Mutating a nanobody against a lipocalin-like domain-containing protein

Our target was a lipocalin-like domain-containing protein with this sequence: MELLEGQFPLGVWTDLRYEQEALVLNRSEELKKNTMGYVFKANGTLIVRDLAGWCGTPPIITDDYSGKWRLQGNILKIERQYWGGSFIQQWEILEAGSQQATIKLIESESRN

The starting nanobody, numbered sequentially rather than by an antibody scheme, was: EVQLVESGGGLVQAGGSLRLSCVASGINSTSVSMAWYRQPPGNERDWVATIKLLLTKSADSVKGRFTVSRDNAKNTLYLQMNSLEPEDTATYYCWDFEEEIWGQGTLVTVSS

The two are predicted to dock like this:
Amino acid sequence: MELLEGQFPLGVWTDLRYEQEALVLNRSEELKKNTMGYVFKANGTLIVRDLAGWCGTPPIITDDYSGKWRLQGNILKIERQYWGGSFIQQWEILEAGSQQATIKLIESESRN
Amino acid sequence: EVQLVESGGGLVQAGGSLRLSCVASGINSTSVSMAWYRQPPGNERDWVATIKLLLTKSADSVKGRFTVSRDNAKNTLYLQMNSLEPEDTATYYCWDFEEEIWGQGTLVTVSS
């Protein structure tokens, strides 16, 4: 995984939203309070800020979870934890700028 | 302003099926985490099912009978309800975790 600093996925990415079938992420200087986001580290580990559970009403509560990532071509493979166990996702990178990336979520699979 | 509007509720006999829809309006992009809740008459609002980045999870009371899904092109969240029981009688609400908003609700009445 030979990525230059500032290249997707390295760094902090947040403000995740669907635009049609694509998922759009925006670079940030740090994870945002009570907002989903990813920190991809150069050593192949990651931190994910995510909802603390599948259910619940306002206010939104988040926790930070650990995970691993690897990039094979334009497929970003993510294995991460959440409050109920772990799951794997595969993201196809469609566009990757320094401040915004667009991916297609091609697989999401719970492991427990 | 984002609004959620549920539809598809009504009167159905036990053993029947209904599909609920929740249309999100006022946005060009949709949140990655959405859920269905229900409020039985005289009771608190209970979690039914959540969909997040293609992962789904349902409450044990509806597992195997209810399926949550979404169509991002239509900004629509669905709840397919099969093998309905009188205990499923409730007002069903959709919930958007990222916008922190509720829909107005749609009433489902299951008769024996």
């Amino acid at each position: 995984m030979e990525l230059l600093e500032g290249q997707f996925p390295l760094g902090v990415w947040t403000d995740l939203r669907y635009e049609q079938e694509a998922l759009v992420l925006n670079r940030s200087e740090e994870l945002k309070k009570n907002t989903m986001g990813y920190v991809f580290k150069a050593n192949g580990t990651l931190i994910v800020r995510d909802l603390a559970g599948w259910c619940g009403t306002p206010p939104i509560i988040t926790d930070d979870y650990s995970g691993k990532w690897r990039l094979q071509g334009n497929i970003l493979k993510i294995e991460r934890q959440y409050w109920g166990g772990s799951f794997i996702q595969q993201w196809e990178i469609l566009e990757a700028g320094s401040q915004q990336a667009t991916i297609k979520l091609i697989e999401s699979e719970s492991r427990n | 302003e984002v609004q959620l509007v549920e539809s598809g509720g009504g009167l159905v006999q036990a053993g029947g099926s209904l599909r609920l829809s929740c249309v999100a309006s006022g946005i060009n992009s949709t949140s990655v985490s959405m859920a269905w809740y229900r409020q039985p008459p005289g009771n608190e609002r209970d979690w039914v099912a959540t969909i997040k980045l293609l992962l789904t999870k349902s409450a044990d009371s509806v597992k195997g009978r209810f399926t949550v899904s979404r169509d991002n092109a239509k900004n629509t969240l669905y709840l397919q309800m099969n093998s309905l029981e009188p205990e499923d009688t409730a007002t069903y609400y959709c919930w958007d975790f990222e916008e922190e908003i509720w829909g107005q609700g749609t009433l489902v009445t299951v008769s024996s």

Every structure and every change in binding described here was predicted by computation, and none was measured.

We began with Leu54Thr, in the nanobody's CDR2, where the leucine rested against the target's Leu105. The modelled interface deteriorated, and the starting design remained the incumbent, our best design so far. The mutant could not be placed reliably, so we can only suppose that a short, branched threonine was a poor substitute for leucine's shape.

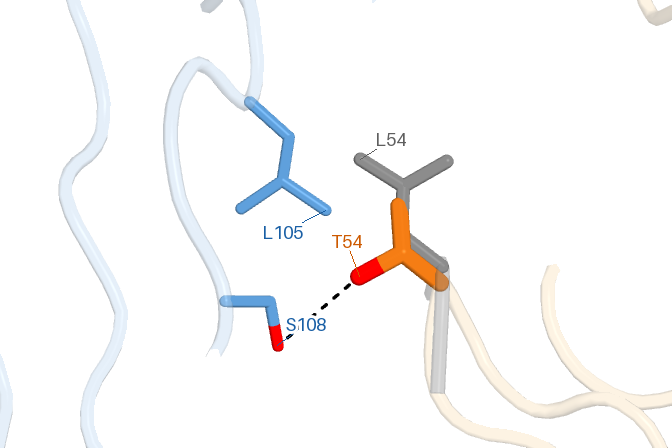
Leu54Thr is shown near target Leu105 and Ser108, with the old side chain in gray, the new one in orange and the target's residues in blue. Each close-up shows one of several predicted models, with close polar atoms joined by dashes; the text counts only contacts that most of the models share.

Round two tried Ser29Asp in CDR1, where the serine only grazed the target's Arg17, Tyr18 and Glu19. The mutation was computed to be unfavorable. Aspartate kept just a faint touch on Tyr18 and formed no salt bridge with Arg17. Perhaps the nearby Glu19 made another negative charge unwelcome.

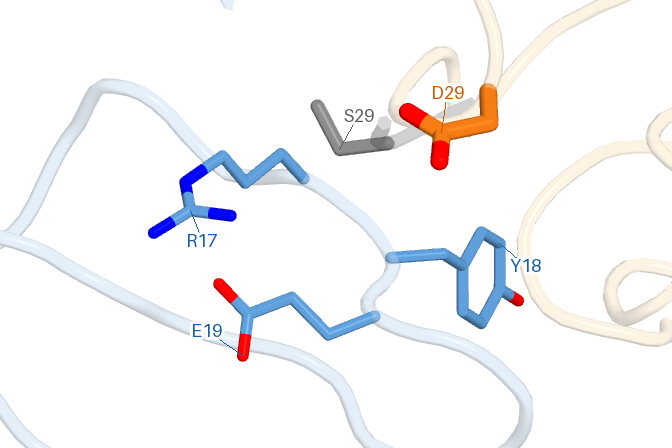
Ser29Asp is shown beside target Arg17, Tyr18 and Glu19.

Next came Phe97Asp in CDR3, replacing a ring that lay against the target's Leu51. Here the modelled interface deteriorated sharply. No trustworthy arrangement emerged, but the chemistry suggests a reason: aspartate offers little nonpolar surface to a leucine, and shielding its charge from water is costly.

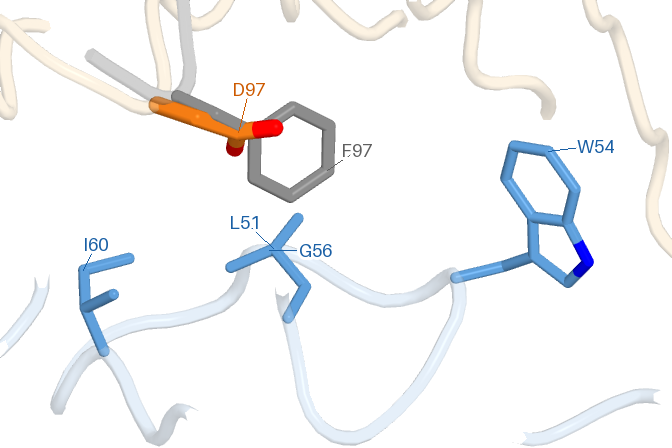
Phe97Asp appears with target Leu51, Trp54, Gly56 and Ile60.

In round four the mutation was Leu53Met. This CDR2 leucine touched the target's Tyr18, Leu23 and Met36, and its backbone hydrogen-bonded to target Ser108. The modelled interface was essentially unchanged, so the incumbent stayed. Methionine kept the hydrogen bond and Met36, while exchanging Tyr18 and Leu23 for the target's Trp91 and Leu105. A flexible hydrophobic chain apparently found a different, equally serviceable fit in this greasy patch.

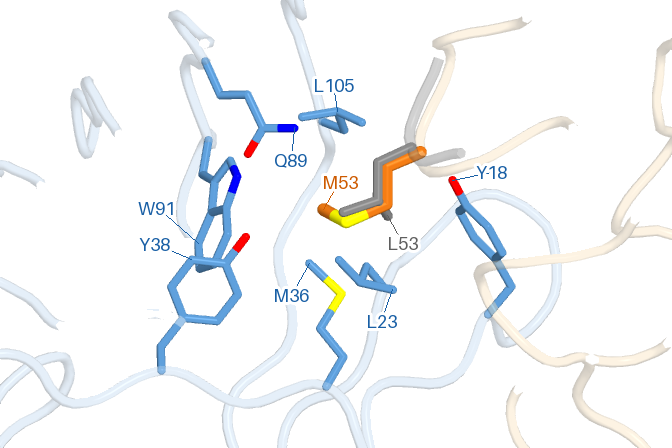
Leu53Met is drawn among target Tyr18, Leu23, Met36, Trp91 and Leu105.

Ser33Arg took us back to CDR1, to a serine that just brushed the target's Leu51. It was computed to be strongly unfavorable. There was no dependable structure to inspect, though a long, charged arginine may simply have had too little room beside that nonpolar residue.

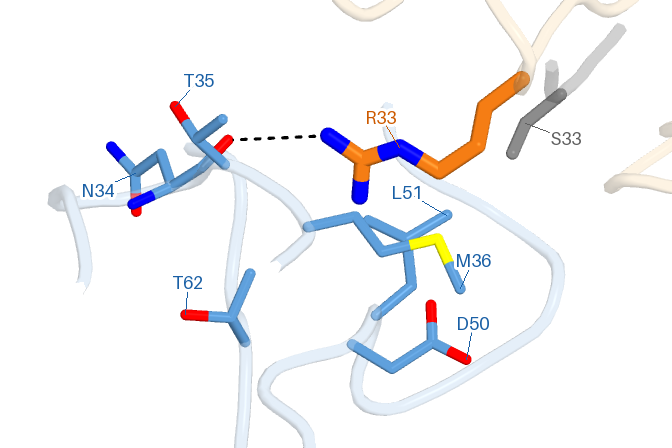
Ser33Arg is shown with target Met36, Asp50, Leu51 and their neighbors.

Round six tested Leu55Trp in CDR2, where the leucine leaned on the target's Phe87 and Ser108. The modelled interface deteriorated greatly, and the mutant's placement was uncertain. An aromatic neighbor does not guarantee space for another ring system, and tryptophan was probably too bulky.

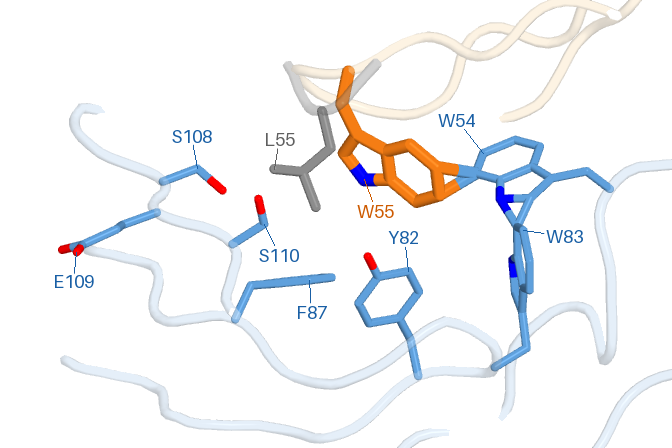
Leu55Trp appears near target Trp54, Tyr82, Trp83, Phe87 and Ser108.

Round seven changed the same leucine, with its contacts to target Phe87 and Ser108, through Leu55Ile. The modelled interface improved, and this design became the incumbent. Isoleucine held both contacts and also reached the target's Trp54. In the nanobody's framework, Tyr37 settled against target Gly56, and Trp102 shifted from target Thr57 to Pro58. Moving the branch without adding volume seems to have suited this aromatic surface.

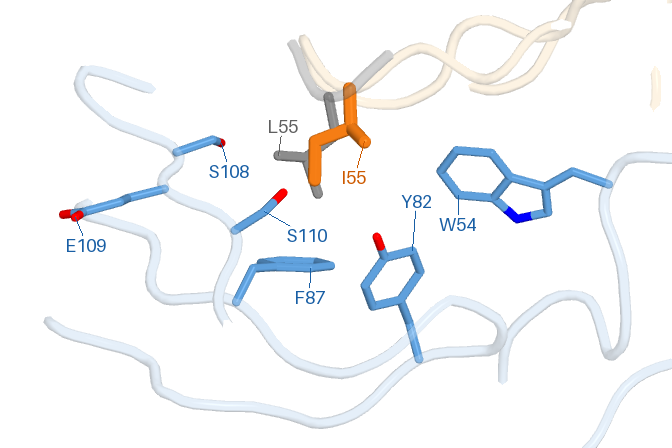
Leu55Ile appears near target Trp54, Tyr82, Phe87 and Ser108.

With Ile55 carried forward, Ser33Asn revisited the serine at the fringe of the target's Leu51. This was computed to be unfavorable. Asparagine did make fuller contact with Leu51, and the nanobody's Asn72 picked up target Gln20. However, in CDR2, Lys52 came away from target Met36 and Leu53 from target Leu105. As with arginine, a larger residue here may have disturbed the surrounding fit.

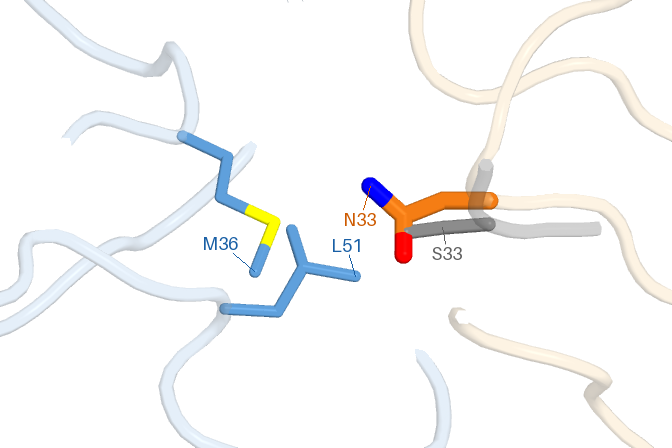
Ser33Asn is drawn with target Met36 and Leu51.

Round nine brought Lys52Arg. The CDR2 lysine formed a salt bridge with the target's Asp50 and lay along its Met36 and Trp54. The mutation was computed to be about neutral and was not kept. Arginine preserved the bridge and the Trp54 contact and traded Met36 for target Leu51, while the nanobody's Ile55 gained target Tyr82. One long, positive side chain presumably did much the same job as the other.

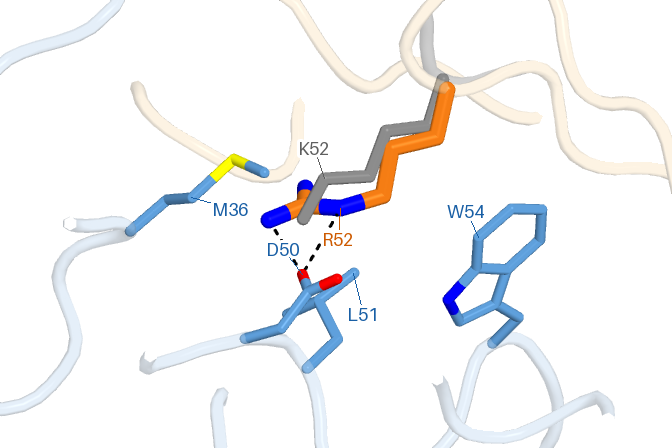
Lys52Arg is shown among target Met36, Asp50, Leu51 and Trp54.

Then came Thr30Ile, at a CDR1 residue whose backbone hydrogen-bonded to the backbone of Tyr18, in a strand of the target. The modelled interface deteriorated severely, and no reliable geometry was obtained. The known contact does not explain this, since isoleucine has the same backbone groups. Possibly threonine's hydroxyl helped to hold the loop in position.

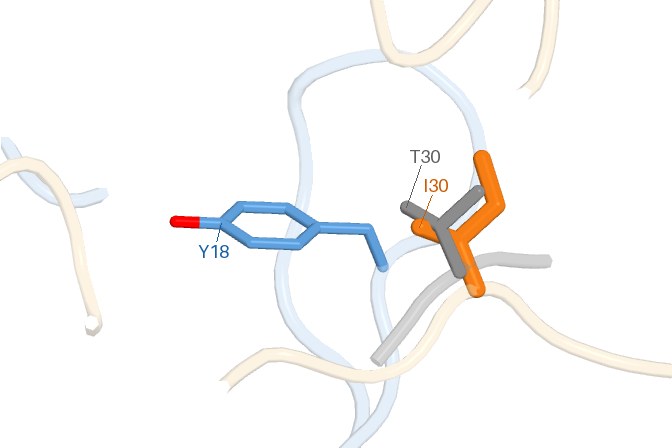
Thr30Ile is drawn beside target Tyr18.

Round eleven was Leu53Ile. In the incumbent, this leucine nestled against the target's Leu23, Met36 and Leu105, with its backbone bonded to target Ser108. The swap was computed to be highly unfavorable. Isoleucine retained Leu23 and Met36 but lost Leu105 and the hydrogen bond, and the nanobody's Lys52 lost target Trp54. Branching right next to the backbone probably distorted the loop's fit. Notice that the identical substitution had helped at binder position 55.

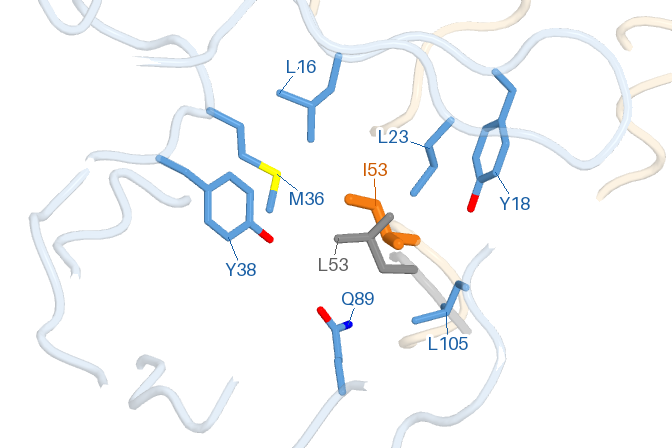
Leu53Ile appears among target Tyr18, Leu23, Met36 and Leu105.

Leu54Phe followed, placing a ring where the nanobody's leucine met the target's Leu105. The modelled interface deteriorated markedly. Phenylalanine still touched Leu105 and added target Tyr18, but the nanobody's Leu53 lost Leu105 and its Lys57 lost target Trp83. The ring seems to have won its new contact at the expense of its neighbors.

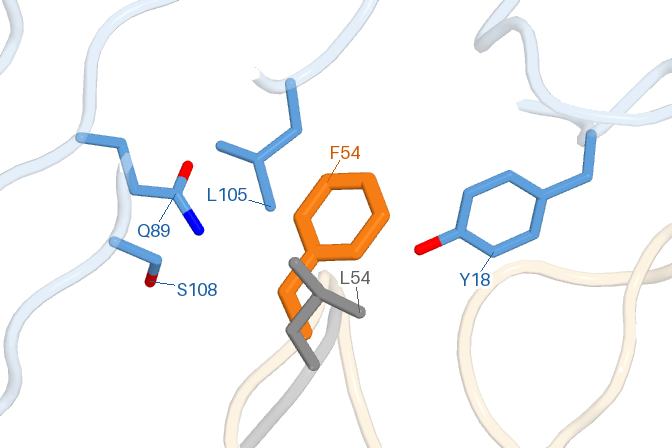
Leu54Phe is shown with target Tyr18, Gln89, Leu105 and Ser108.

In round thirteen, Leu54Val shortened that same side chain facing target Leu105. This was computed to be very unfavorable as well. Valine touched the target's Leu105 and Ser108, yet once more the nanobody's Leu53 parted from Leu105. Taking threonine, phenylalanine and valine together, the likely lesson is that hydrophobicity alone was insufficient here, and that leucine's particular length and shape mattered.

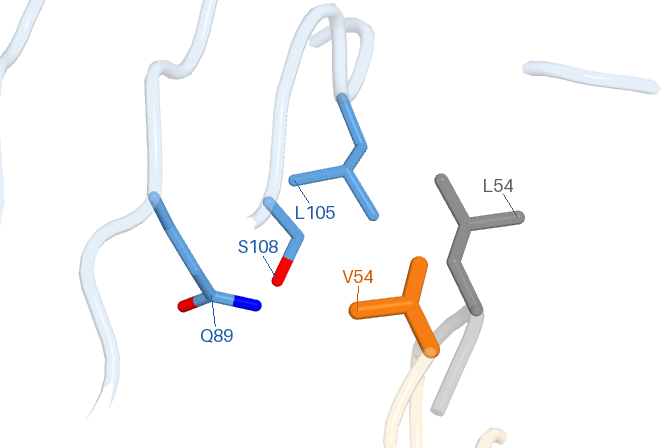
Leu54Val is shown with target Gln89, Leu105 and Ser108.

Glu99Trp moved us to CDR3, where the glutamate made a salt bridge with the target's Arg17. The result was a steep deterioration of the modelled interface. The mutant's contacts could not be established with confidence. Tryptophan cannot form that charge pair and is much bulkier, and this round could not separate the two effects.

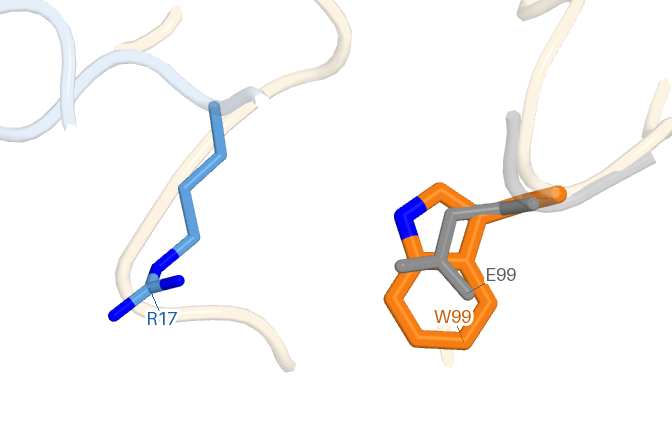
Glu99Trp is drawn next to target Arg17.

Round fifteen tried Leu53Val, at the leucine lying on the target's Leu23, Met36 and Leu105. The mutation was computed to be heavily unfavorable, with no credible placement to examine. Valine shares isoleucine's branch at the beta carbon and has less reach. Since methionine had been tolerated, this position appeared to need a longer hydrophobic chain that stays slim near the backbone.

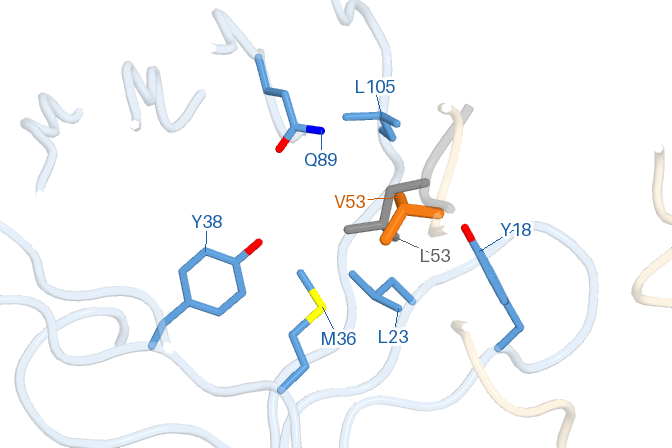
Leu53Val appears among target Tyr18, Leu23, Met36 and Leu105.

In round sixteen, Lys52Phe replaced the lysine that paired with the target's Asp50 and touched its Met36 and Trp54. The modelled interface improved, giving us a new incumbent. Phenylalanine gave up those contacts and lay against the target's Tyr82 and Phe87 instead. Around it, the nanobody's Val32 gained target Met36, its Trp47 gained target Trp83, and its Ile55 gained target Tyr82. There were costs: binder Trp47 and Thr50 lost their hydrogen bonds to the backbone of target Trp54, and binder Tyr37 no longer pressed against target Gly56. Burying aromatic surface plausibly outweighed all this, since a salt bridge often yields little once its charges have been drawn out of water.

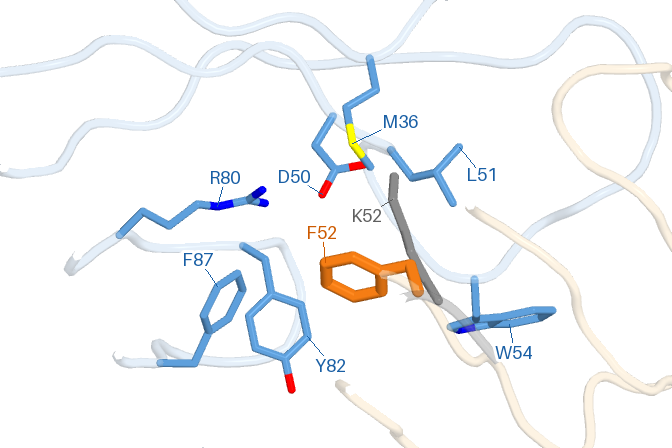
Lys52Phe is shown with target Met36, Asp50, Trp54, Tyr82 and Phe87.

That design, carrying Leu55Ile and Lys52Phe, was the best overall, and its modelled interface was greatly improved over the start. Its sequence was: EVQLVESGGGLVQAGGSLRLSCVASGINSTSVSMAWYRQPPGNERDWVATIFLLITKSADSVKGRFTVSRDNAKNTLYLQMNSLEPEDTATYYCWDFEEEIWGQGTLVTVSS

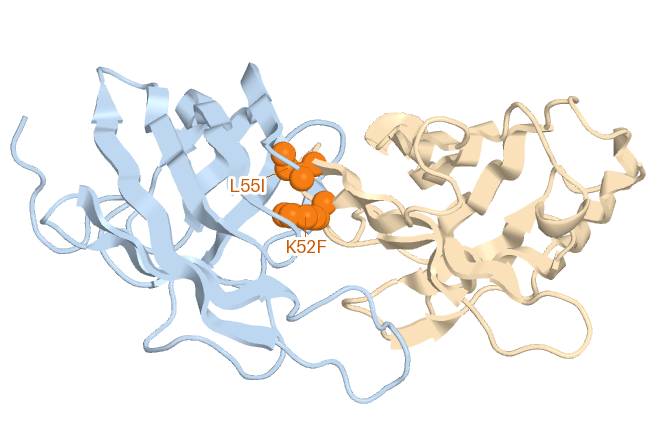
The whole final complex is shown with the target in pale blue, the binder in pale orange and the side chains from Lys52Phe and Leu55Ile as orange spheres.

So what did this target want from a binder? The predictions favored a closely fitted hydrophobic CDR2. In the final complex, which was modelled with confidence, the binder's aromatic Phe52 and compact Ile55 shared the target's Tyr82 and Phe87. Binder Leu53 covered target Leu23, Met36 and Leu105, with methionine the only tolerated alternative tried, and binder Leu54, also on Leu105, outdid each of its replacements.

In CDR1, the predictions favored keeping Thr30, with its backbone paired to target Tyr18, and small serines at 29 and 33. In CDR3 they favored the ring of Phe97 against target Leu51, and glutamate over tryptophan at 99, although that salt bridge was not among the final contacts. The binder's Val32, Tyr37, Trp47 and Trp95 also lined the interface but were never varied.

The things to avoid, by these predictions, were beta-branching at binder positions 53 and 54, extra bulk at 33, 54 and 55, and aspartate at 29 or 97. What they rewarded was nonpolar contact with the target's aromatic residues, made by side chains shaped to fit.